The starting design is an antibody Fv directed at a RelE/ParE family toxin from a type II toxin-antitoxin system of Bacteroidota. Every structure and binding outcome described here comes from computation, not experiment.

Target sequence: MKRYTVVVSQTAERELSKLPARTVERIINVLKSLEQNPRPVSCRKLKGYKNLWRFRIGDYRVIYSIDDIILLVDVREAGHRKDIYNKL

Starting design: VH: QVQLEQSGAEVKKPGSSVKVSCKASGPIFDLYAISWVRQAPGQGLEWMGRINFEDGKTNYAQKFQGRVTFTADKSTATSYMELRSLKSEDTAVYYCARIYGILSNDSMDVWGLGTTVTVSS VL: DIVMTQSPLSLPVIPGEPASISCRSSQSLLNSNGNNLLDWYLQKPGQSPQLLIYLALVRASGVPDRFSGSGSGTDFTLTISRVEAEDVGVYYCLQTFQSPHNTFGGGTKLEIK

Predicted starting complex, target first:
Amino acid sequence: MKRYTVVVSQTAERELSKLPARTVERIINVLKSLEQNPRPVSCRKLKGYKNLWRFRIGDYRVIYSIDDIILLVDVREAGHRKDIYNKL
Amino acid sequence: QVQLEQSGAEVKKPGSSVKVSCKASGPIFDLYAISWVRQAPGQGLEWMGRINFEDGKTNYAQKFQGRVTFTADKSTATSYMELRSLKSEDTAVYYCARIYGILSNDSMDVWGLGTTVTVSS
Amino acid sequence: DIVMTQSPLSLPVIPGEPASISCRSSQSLLNSNGNNLLDWYLQKPGQSPQLLIYLALVRASGVPDRFSGSGSGTDFTLTISRVEAEDVGVYYCLQTFQSPHNTFGGGTKLEIK
Repeated sequence: MKRYTVVVSQTAERELSKLPARTVERIINVLKSLEQNPRPVSCRKLKGYKNLWRFRIGDYRVIYSIDDIILLVDVREAGHRKDIYNKL
Repeated sequence: QVQLEQSGAEVKKPGSSVKVSCKASGPIFDLYAISWVRQAPGQGLEWMGRINFEDGKTNYAQKFQGRVTFTADKSTATSYMELRSLKSEDTAVYYCARIYGILSNDSMDVWGLGTTVTVSS
Repeated sequence: DIVMTQSPLSLPVIPGEPASISCRSSQSLLNSNGNNLLDWYLQKPGQSPQLLIYLALVRASGVPDRFSGSGSGTDFTLTISRVEAEDVGVYYCLQTFQSPHNTFGGGTKLEIK
């Protein structure tokens, strides 16, 4: 019923270009699904941040924000779990 | 860095056709659409239409219906705009731009540098 | 097609001062999700256009926070809280409500006094 606009930041796009192709394919499939449900079962809200969420694909994480007023999902970061939180 | 690379300037005679290319980059290029926008000298921006990389579906502005054809080749990440039956009024800079948002938004977040097409006899 | 009318046509400003540019549409741009399908673009001299604001309100990635969008329905405003020399260029609004029959406004030239 509600349909979110999903956008990918320049930072996240650069980070995706560095990931394994099969991982990127899996991430893309989840990004498509966020249009209908921005809070899938596998997601977590990041503690200590105002409005950041993440989902995971293997050892990789994707961090995004949700605005329920304008129905916008903004993909902020993507990367290996060991590195991704250093940038926040 | 996401980039759109456009083909070089063209000089054409009235009645001929021009085909401008636009090559996208980056790992998610095929989730996006390419739009085409032109700008005649000293004039404003004019929307021409869009094409989806994923399925090749096109939408053309009414003014260009029947005269323009967009195509997309996923294997080369390249979109093409062909404008036929050129007139002097078609002299303009032709921009390609990426549609922002994965599925439903016509906002254009990345633009090519433009391709100058000059139509003169 | 939806007609987009911008004002003023030309806007001379003093650096450091605020600026506002108006865009009006011939019909409402408010969609069923409650979003206004209105973009703002800046074309600096000799450059390609760049997206500033989409959904009437949202700054595009990398756009300074001195730029803001406001308005709803048929009346929209782009505000620059503190104009800088690099903001010179032509500003365009675009409606995408009637896709694929998207239409640009006529442009507003912002220039330094």

Numbering is sequential along each chain rather than following an antibody scheme. Binder residues carry the label HC (heavy chain) or LC (light chain), and unlabelled residues belong to the target.

The heavy chain covers a helical surface and the adjoining strand. In CDR-H1, HC Pro27, HC Ile28 and HC Leu31 lie against a largely hydrophobic patch that includes Val8, Leu16 and Ile28. HC Glu54 forms a salt bridge with Lys32, and HC Arg98 forms one with Glu13. CDR-H3 meets the strand, where HC Ile102 makes a backbone-to-backbone hydrogen bond with Val6. The light chain rests on Ile70, Leu71 and Leu72.

Each variant is built from the working design, the best so far, and compared with it.

## Variant 1: HC I28L, LC N33D

HC Ile28 touches Val8, Glu13 and Ile28, while LC Asn33, in CDR-L1, touches Leu71. The variant shows a loss of predicted affinity. HC Leu28 holds only Ile28, HC Val2 leaves Glu13, and LC Asp33 stays on Leu71. Thinner packing may be the cause, but neither mutation can be singled out.

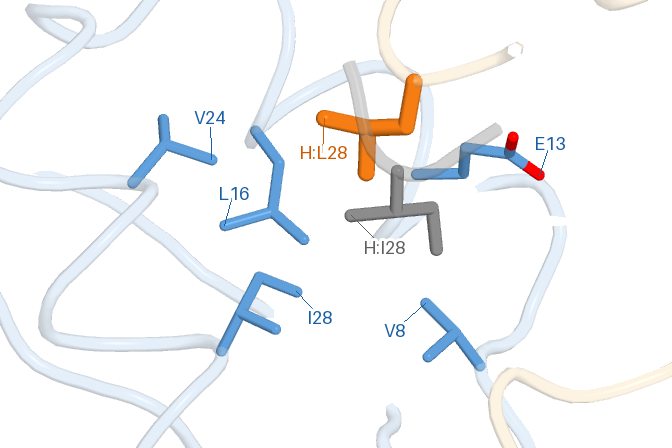
HC I28L near Val8, Glu13, Leu16 and Ile28, with the old side chain gray, the new one orange and target residues blue. Each close-up shows one of several predicted models, with close polar atoms joined by dashes; a bond that most other predictions lack is treated as absent in the text.

## Variant 2: HC I28L, HC Y100V

The same mutation at HC 28 is now paired with one at HC Tyr100, which lies against Val7. The predicted consequence for complex formation is a gain, and this becomes the working design. HC Leu28 retains the isoleucine's partners and adds Leu16, HC Val100 keeps Val7, and HC Leu103 meets Lys32. The smaller valine may let the loops settle more closely, though the credit belongs to the pair.

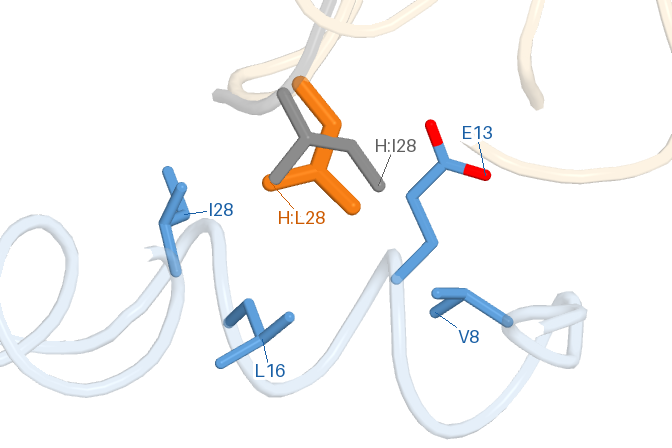
HC I28L beside Val8, Glu13, Leu16 and Ile28.

## Variant 3: LC N35R, LC V58A, LC N102L

LC Asn35 touches Ile70 and hydrogen-bonds to its backbone, LC Val58 touches Leu72, and LC Asn102 has no lasting contact. These mutations are predicted to weaken binding. LC Arg35 adds hydrogen bonds to Thr5 and the Leu71 backbone, but LC Ala58 only grazes the target. HC Leu28 loses Leu16, and the Lys32 salt bridge disappears. The new polar contacts apparently do not repay these losses.

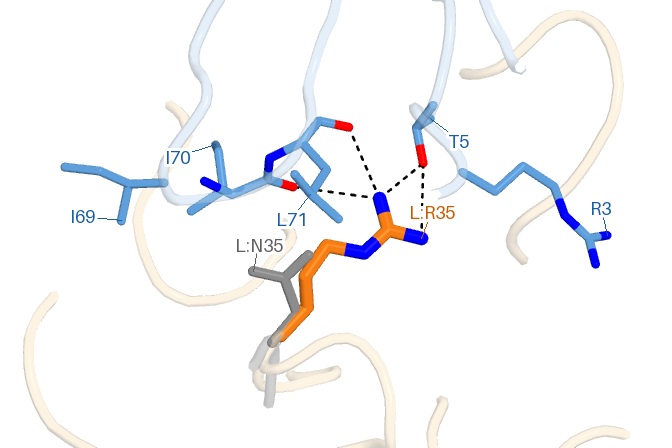
LC N35R with Thr5, Ile70 and Leu71.

## Variant 4: HC P27L, HC L103I

HC Pro27 rests on Ser17, and HC Leu103 on Lys32. With both replaced, modelled binding is weaker. HC Leu27 keeps Ser17, while HC Ile103 shifts to Glu35. HC Leu28 loses Val8, and HC Ile102 trades packing against Val6 for Val8, suggesting that the loops sit less well.

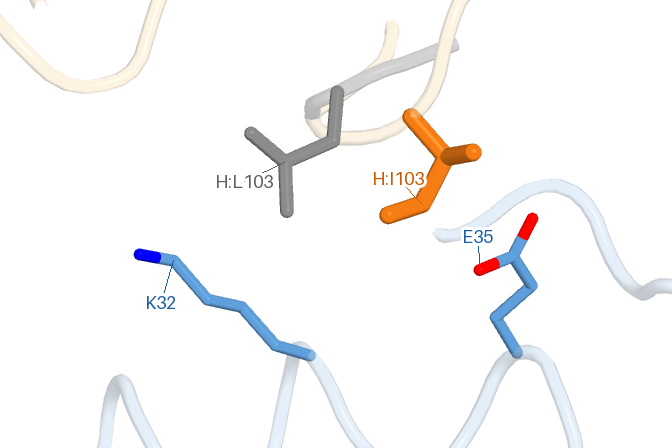
HC L103I beside Lys32 and Glu35.

## Variant 5: HC L28P, HC E54I, HC L103I

HC Leu28 occupies the hydrophobic patch, while HC Glu54 and HC Leu103 both engage Lys32. The result is a large loss of predicted affinity. No reliable binding orientation emerges, so contacts cannot explain it. Removing a charge partner and constraining CDR-H1 with proline are both plausible costs.

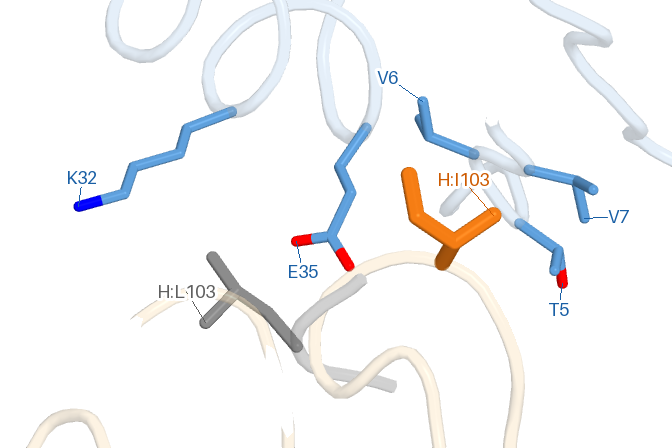
HC L103I laid onto the earlier design's pose, near Val6, Lys32 and Glu35.

## Variant 6: HC L28K, LC L57R

HC Leu28 contacts Val8, Glu13, Leu16 and Ile28, and LC Leu57 contacts Ile70. The predicted effect on complex formation is a large loss, and the binder's placement is again uncertain. Both mutations put a charge where leucine met hydrophobic side chains, which probably makes these surfaces costly to bury.

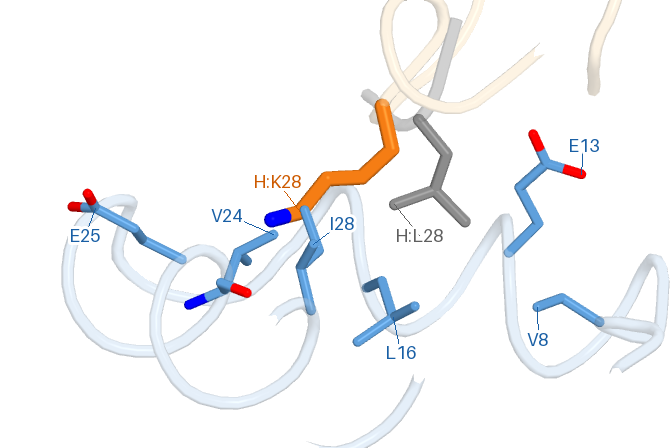
HC L28K laid onto the earlier design's pose, near Val8, Glu13, Leu16 and Ile28.

## Variant 7: LC N33I

LC Asn33 lies against Leu71. Isoleucine here is predicted to weaken binding greatly. It still touches Leu71, and the loss of the contact between HC Val100 and Val7 hardly explains so large an effect. A hydrophobic neighbour evidently does not guarantee that a hydrophobic replacement will help.

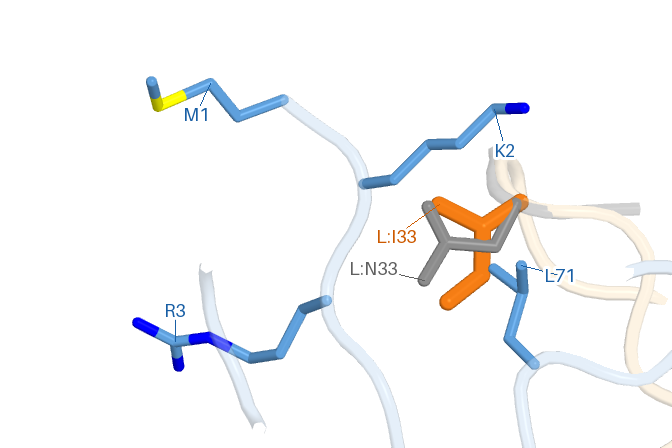
LC N33I with Lys2, Arg3 and Leu71.

## Variant 8: HC L28V

HC Leu28 reaches from Val8 and Glu13 to Leu16 and Ile28. With valine in its place, expected binding is weaker. HC Val28 keeps only Leu16, and new hydrogen bonds elsewhere, to Glu13 and the Arg3 backbone, do not compensate. Valine is probably too short to span the patch.

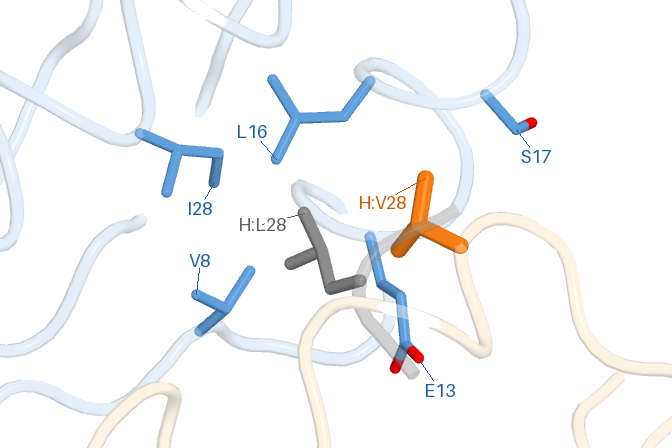
HC L28V among Val8, Glu13, Leu16 and Ile28.

## Variant 9: HC R98F, HC G101I, LC N33Q

HC Arg98 pairs with Glu13, HC Gly101 skims the strand from Thr5 to Val7, and LC Asn33 touches Leu71. Predicted affinity falls steeply, and the complex has no dependable arrangement. Phenylalanine cannot form the salt bridge and isoleucine may crowd the strand, but the individual effects are unresolved.

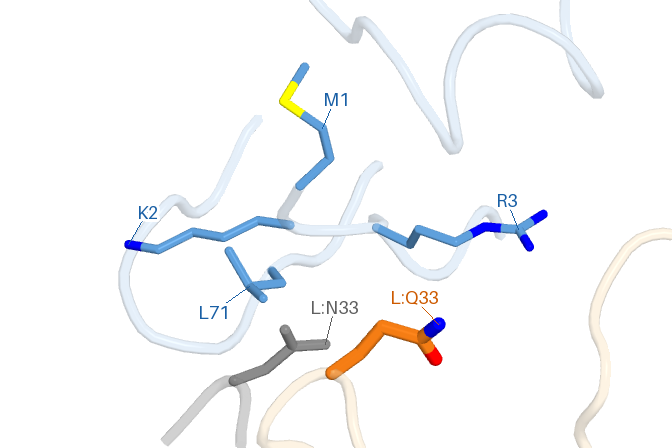
LC N33Q near Lys2, Arg3 and Leu71.

## Variant 10: HC L31P

HC Leu31 lies against Ile28 on a target helix. For complex formation, proline brings a large predicted loss. It preserves that contact, but HC Leu28 loses Val8. Proline restricts the backbone and lacks an amide hydrogen, so it may distort CDR-H1.

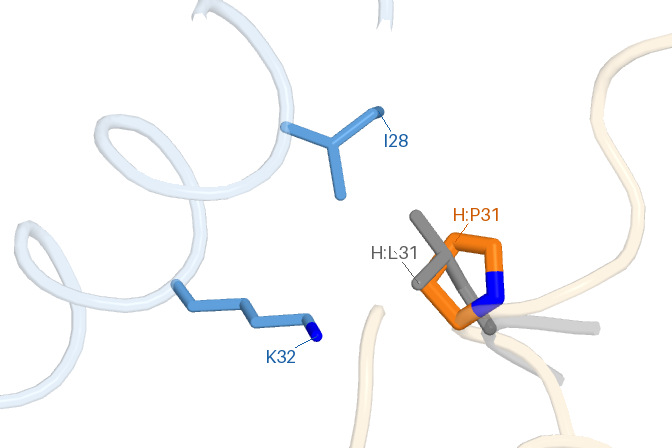
HC L31P facing Ile28 and Lys32.

## Variant 11: LC N35Q

LC Asn35 sits against Ile70 and hydrogen-bonds to its backbone. Glutamine is predicted to strengthen binding, and the variant becomes the working design. The hydrogen bond remains while the packing against Ile70 fades, so the contacts do not explain the gain. The longer side chain may present the same amide at a better angle.

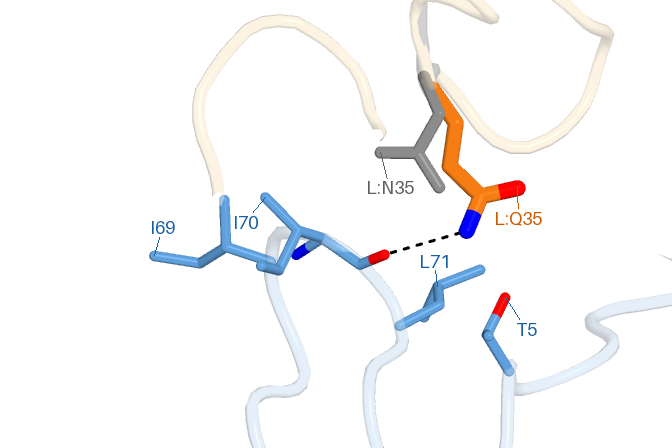
LC N35Q with Thr5, Ile70 and Leu71.

## Variant 12: HC S104R, LC N33D

HC Ser104 hydrogen-bonds to Arg3 and Glu35, and LC Asn33 touches Leu71. With both mutations, computed binding is about the same, so the working design stands. HC Arg104 lies against Arg3, bringing like charges together, and LC Asp33 keeps Leu71. New hydrogen bonds from LC Gln35 to Thr5 and the Leu71 backbone may offset the repulsion.

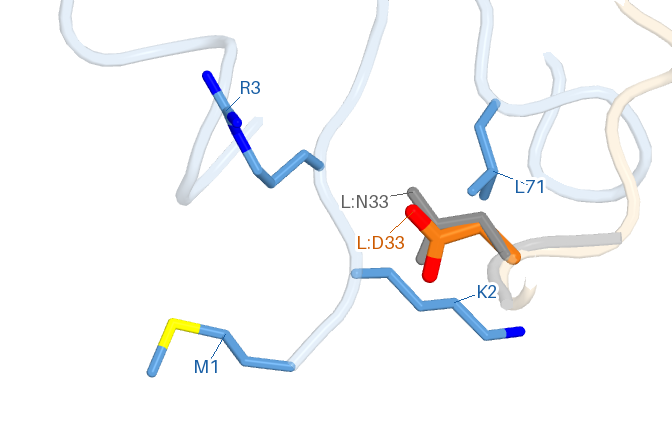
LC N33D near Lys2, Arg3 and Leu71.

## Variant 13: HC G101L

HC Gly101 lightly brushes Thr5, Val6 and Val7. The variant loses predicted affinity. Leucine finds no stable partner, HC Ile102 loses its backbone hydrogen bond with Val6, and HC Leu103 leaves Lys32. A bulky side chain here probably keeps CDR-H3 from closing against the strand.

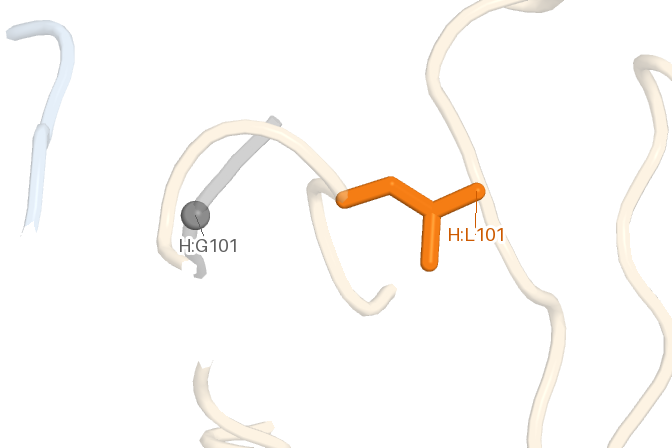
HC G101L, with the old binder laid onto the new pose and no target residue close enough to draw.

## Variant 14: HC R98K

HC Arg98 forms the salt bridge with Glu13. The predicted consequence of lysine is a loss in complex formation. HC Lys98 scarcely reaches Glu13, which instead hydrogen-bonds to HC Tyr32. Since the charge is conserved, arginine's length and broad guanidinium group are probably what matter.

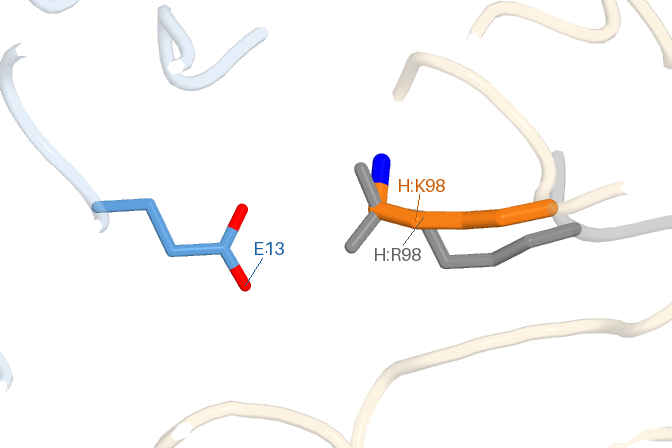
HC R98K and Glu13.

## Variant 15: HC L31M, LC Y54A

HC Leu31 touches Ile28, and LC Tyr54, a framework residue, now lies against Val7. The pair is predicted to weaken binding substantially. HC Met31 keeps Ile28, but LC Ala54 is out of contact, and CDR-H3 loses contacts with Lys32 and Glu35. The aromatic ring may have supported the interface, although methionine could also contribute to the loss.

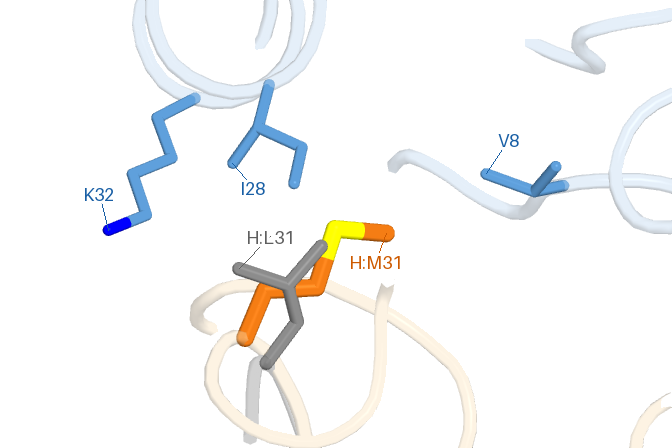
HC L31M near Val8, Ile28 and Lys32.

## Variant 16: HC L28T, HC Y32L, LC N33G

In the working design, HC Leu28 touches Glu13 and Ile28, HC Tyr32 grazes Val8 and Glu13, and LC Asn33 touches Leu71. With all three replaced, modelled binding is weaker. Both new heavy-chain residues disengage, and LC Gly33 only skims Leu71. HC Phe29 takes up Glu13, Leu16 and Ser17 while HC Leu31 loses Ile28, suggesting a less favorable arrangement of CDR-H1.

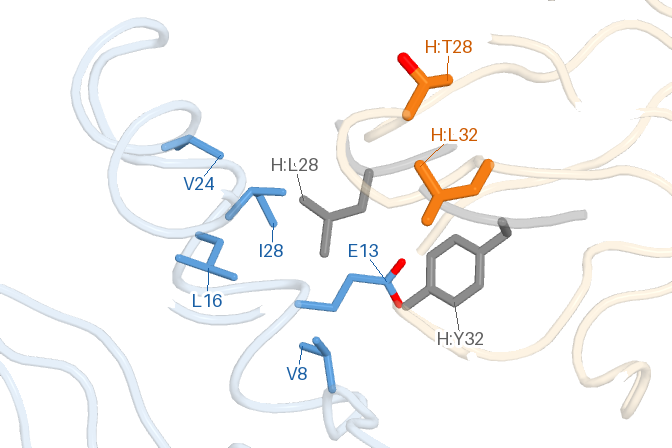
HC L28T and HC Y32L near Val8, Glu13, Leu16 and Ile28.

## Variant 17: HC I99S, HC I102L, LC N33D

HC Ile99 makes no persistent contact. HC Ile102 touches Val6 and Leu31 alongside its backbone hydrogen bond, and LC Asn33 touches Leu71. Predicted affinity rises, making this the working design. HC Leu102 preserves the hydrogen bond and lies against Val8 and Leu31. HC Pro27 gains Leu16, and LC Leu57 gains Ile70. Leucine may fit better between strand and helix, but no mutation is isolated. LC Asp33 stays on Leu71, and has now accompanied a loss, a tie and a gain.

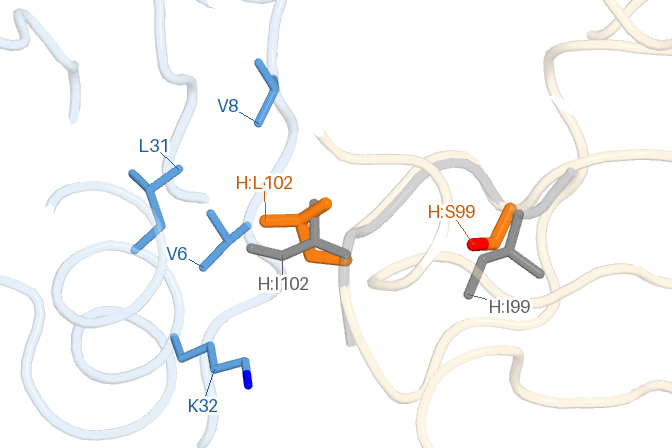
HC I102L and HC I99S with Val6, Val8, Leu31 and Lys32.

## Variant 18: HC L31V, HC G101A, HC S104R

HC Leu31 touches Ile28, HC Gly101 skims the strand, and HC Ser104 grazes Arg3. Complex formation is predicted to be about the same, and the working design is kept. HC Val31 loosens its hold on Ile28, while HC Ala101 skims the strand as glycine does. HC Arg104 makes a backbone hydrogen bond to Arg3 despite their like charges, and LC Gln35 bonds to Thr5. These gains and costs may cancel.

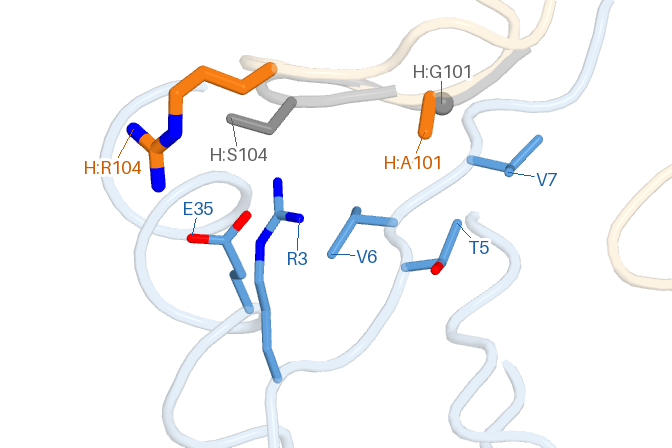
HC G101A and HC S104R near Arg3, Thr5, Val6, Val7 and Glu35.

## The final design

Variant 17 is the best overall, carrying HC I28L, HC I99S, HC Y100V, HC I102L, LC N33D and LC N35Q. Its interface is modelled with confidence, and its predicted binding is far stronger than that of the starting design.

Final sequence: VH: QVQLEQSGAEVKKPGSSVKVSCKASGPLFDLYAISWVRQAPGQGLEWMGRINFEDGKTNYAQKFQGRVTFTADKSTATSYMELRSLKSEDTAVYYCARSVGLLSNDSMDVWGLGTTVTVSS VL: DIVMTQSPLSLPVIPGEPASISCRSSQSLLNSDGQNLLDWYLQKPGQSPQLLIYLALVRASGVPDRFSGSGSGTDFTLTISRVEAEDVGVYYCLQTFQSPHNTFGGGTKLEIK

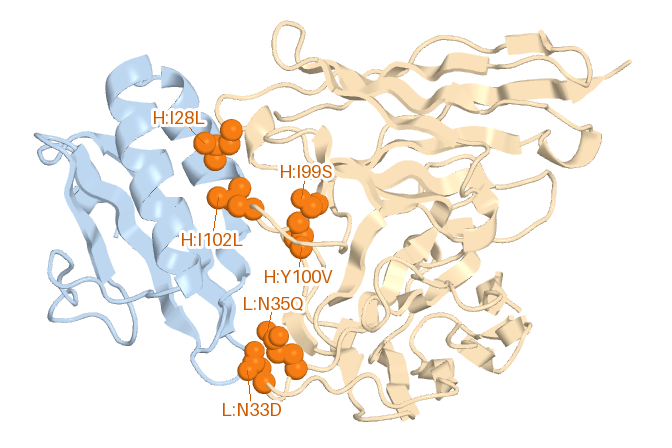
The final complex, with the target pale blue, the binder pale orange and the side chains that differ from the start as orange spheres.

## What this target wants

The predictions favor aliphatic side chains over the patch formed by Val8, Leu16, Ile28 and Leu31. Leucines at HC 28, 31 and 102 cover it, and at HC 28 leucine outperforms the shorter valine. Salt bridges flank the patch: Glu13 prefers arginine to lysine at HC 98, and Lys32 pairs with HC Glu54. CDR-H3 holds the Val6 backbone through HC 102, an arrangement that appears to need a small residue, glycine or perhaps alanine, at HC 101.

On the light chain, the predictions favor glutamine at LC 35 for bonding to the Ile70 backbone, and asparagine or aspartate at LC 33. The final design also retains LC Tyr54, LC Leu57 and LC Val58 against Val7, Ile70 and Leu72.

The clearest changes to avoid are proline at HC 31, isoleucine at LC 33 and bulk at HC 101. Combined mutations also caution against placing charges on the hydrophobic surfaces or trimming the side chains that cover them.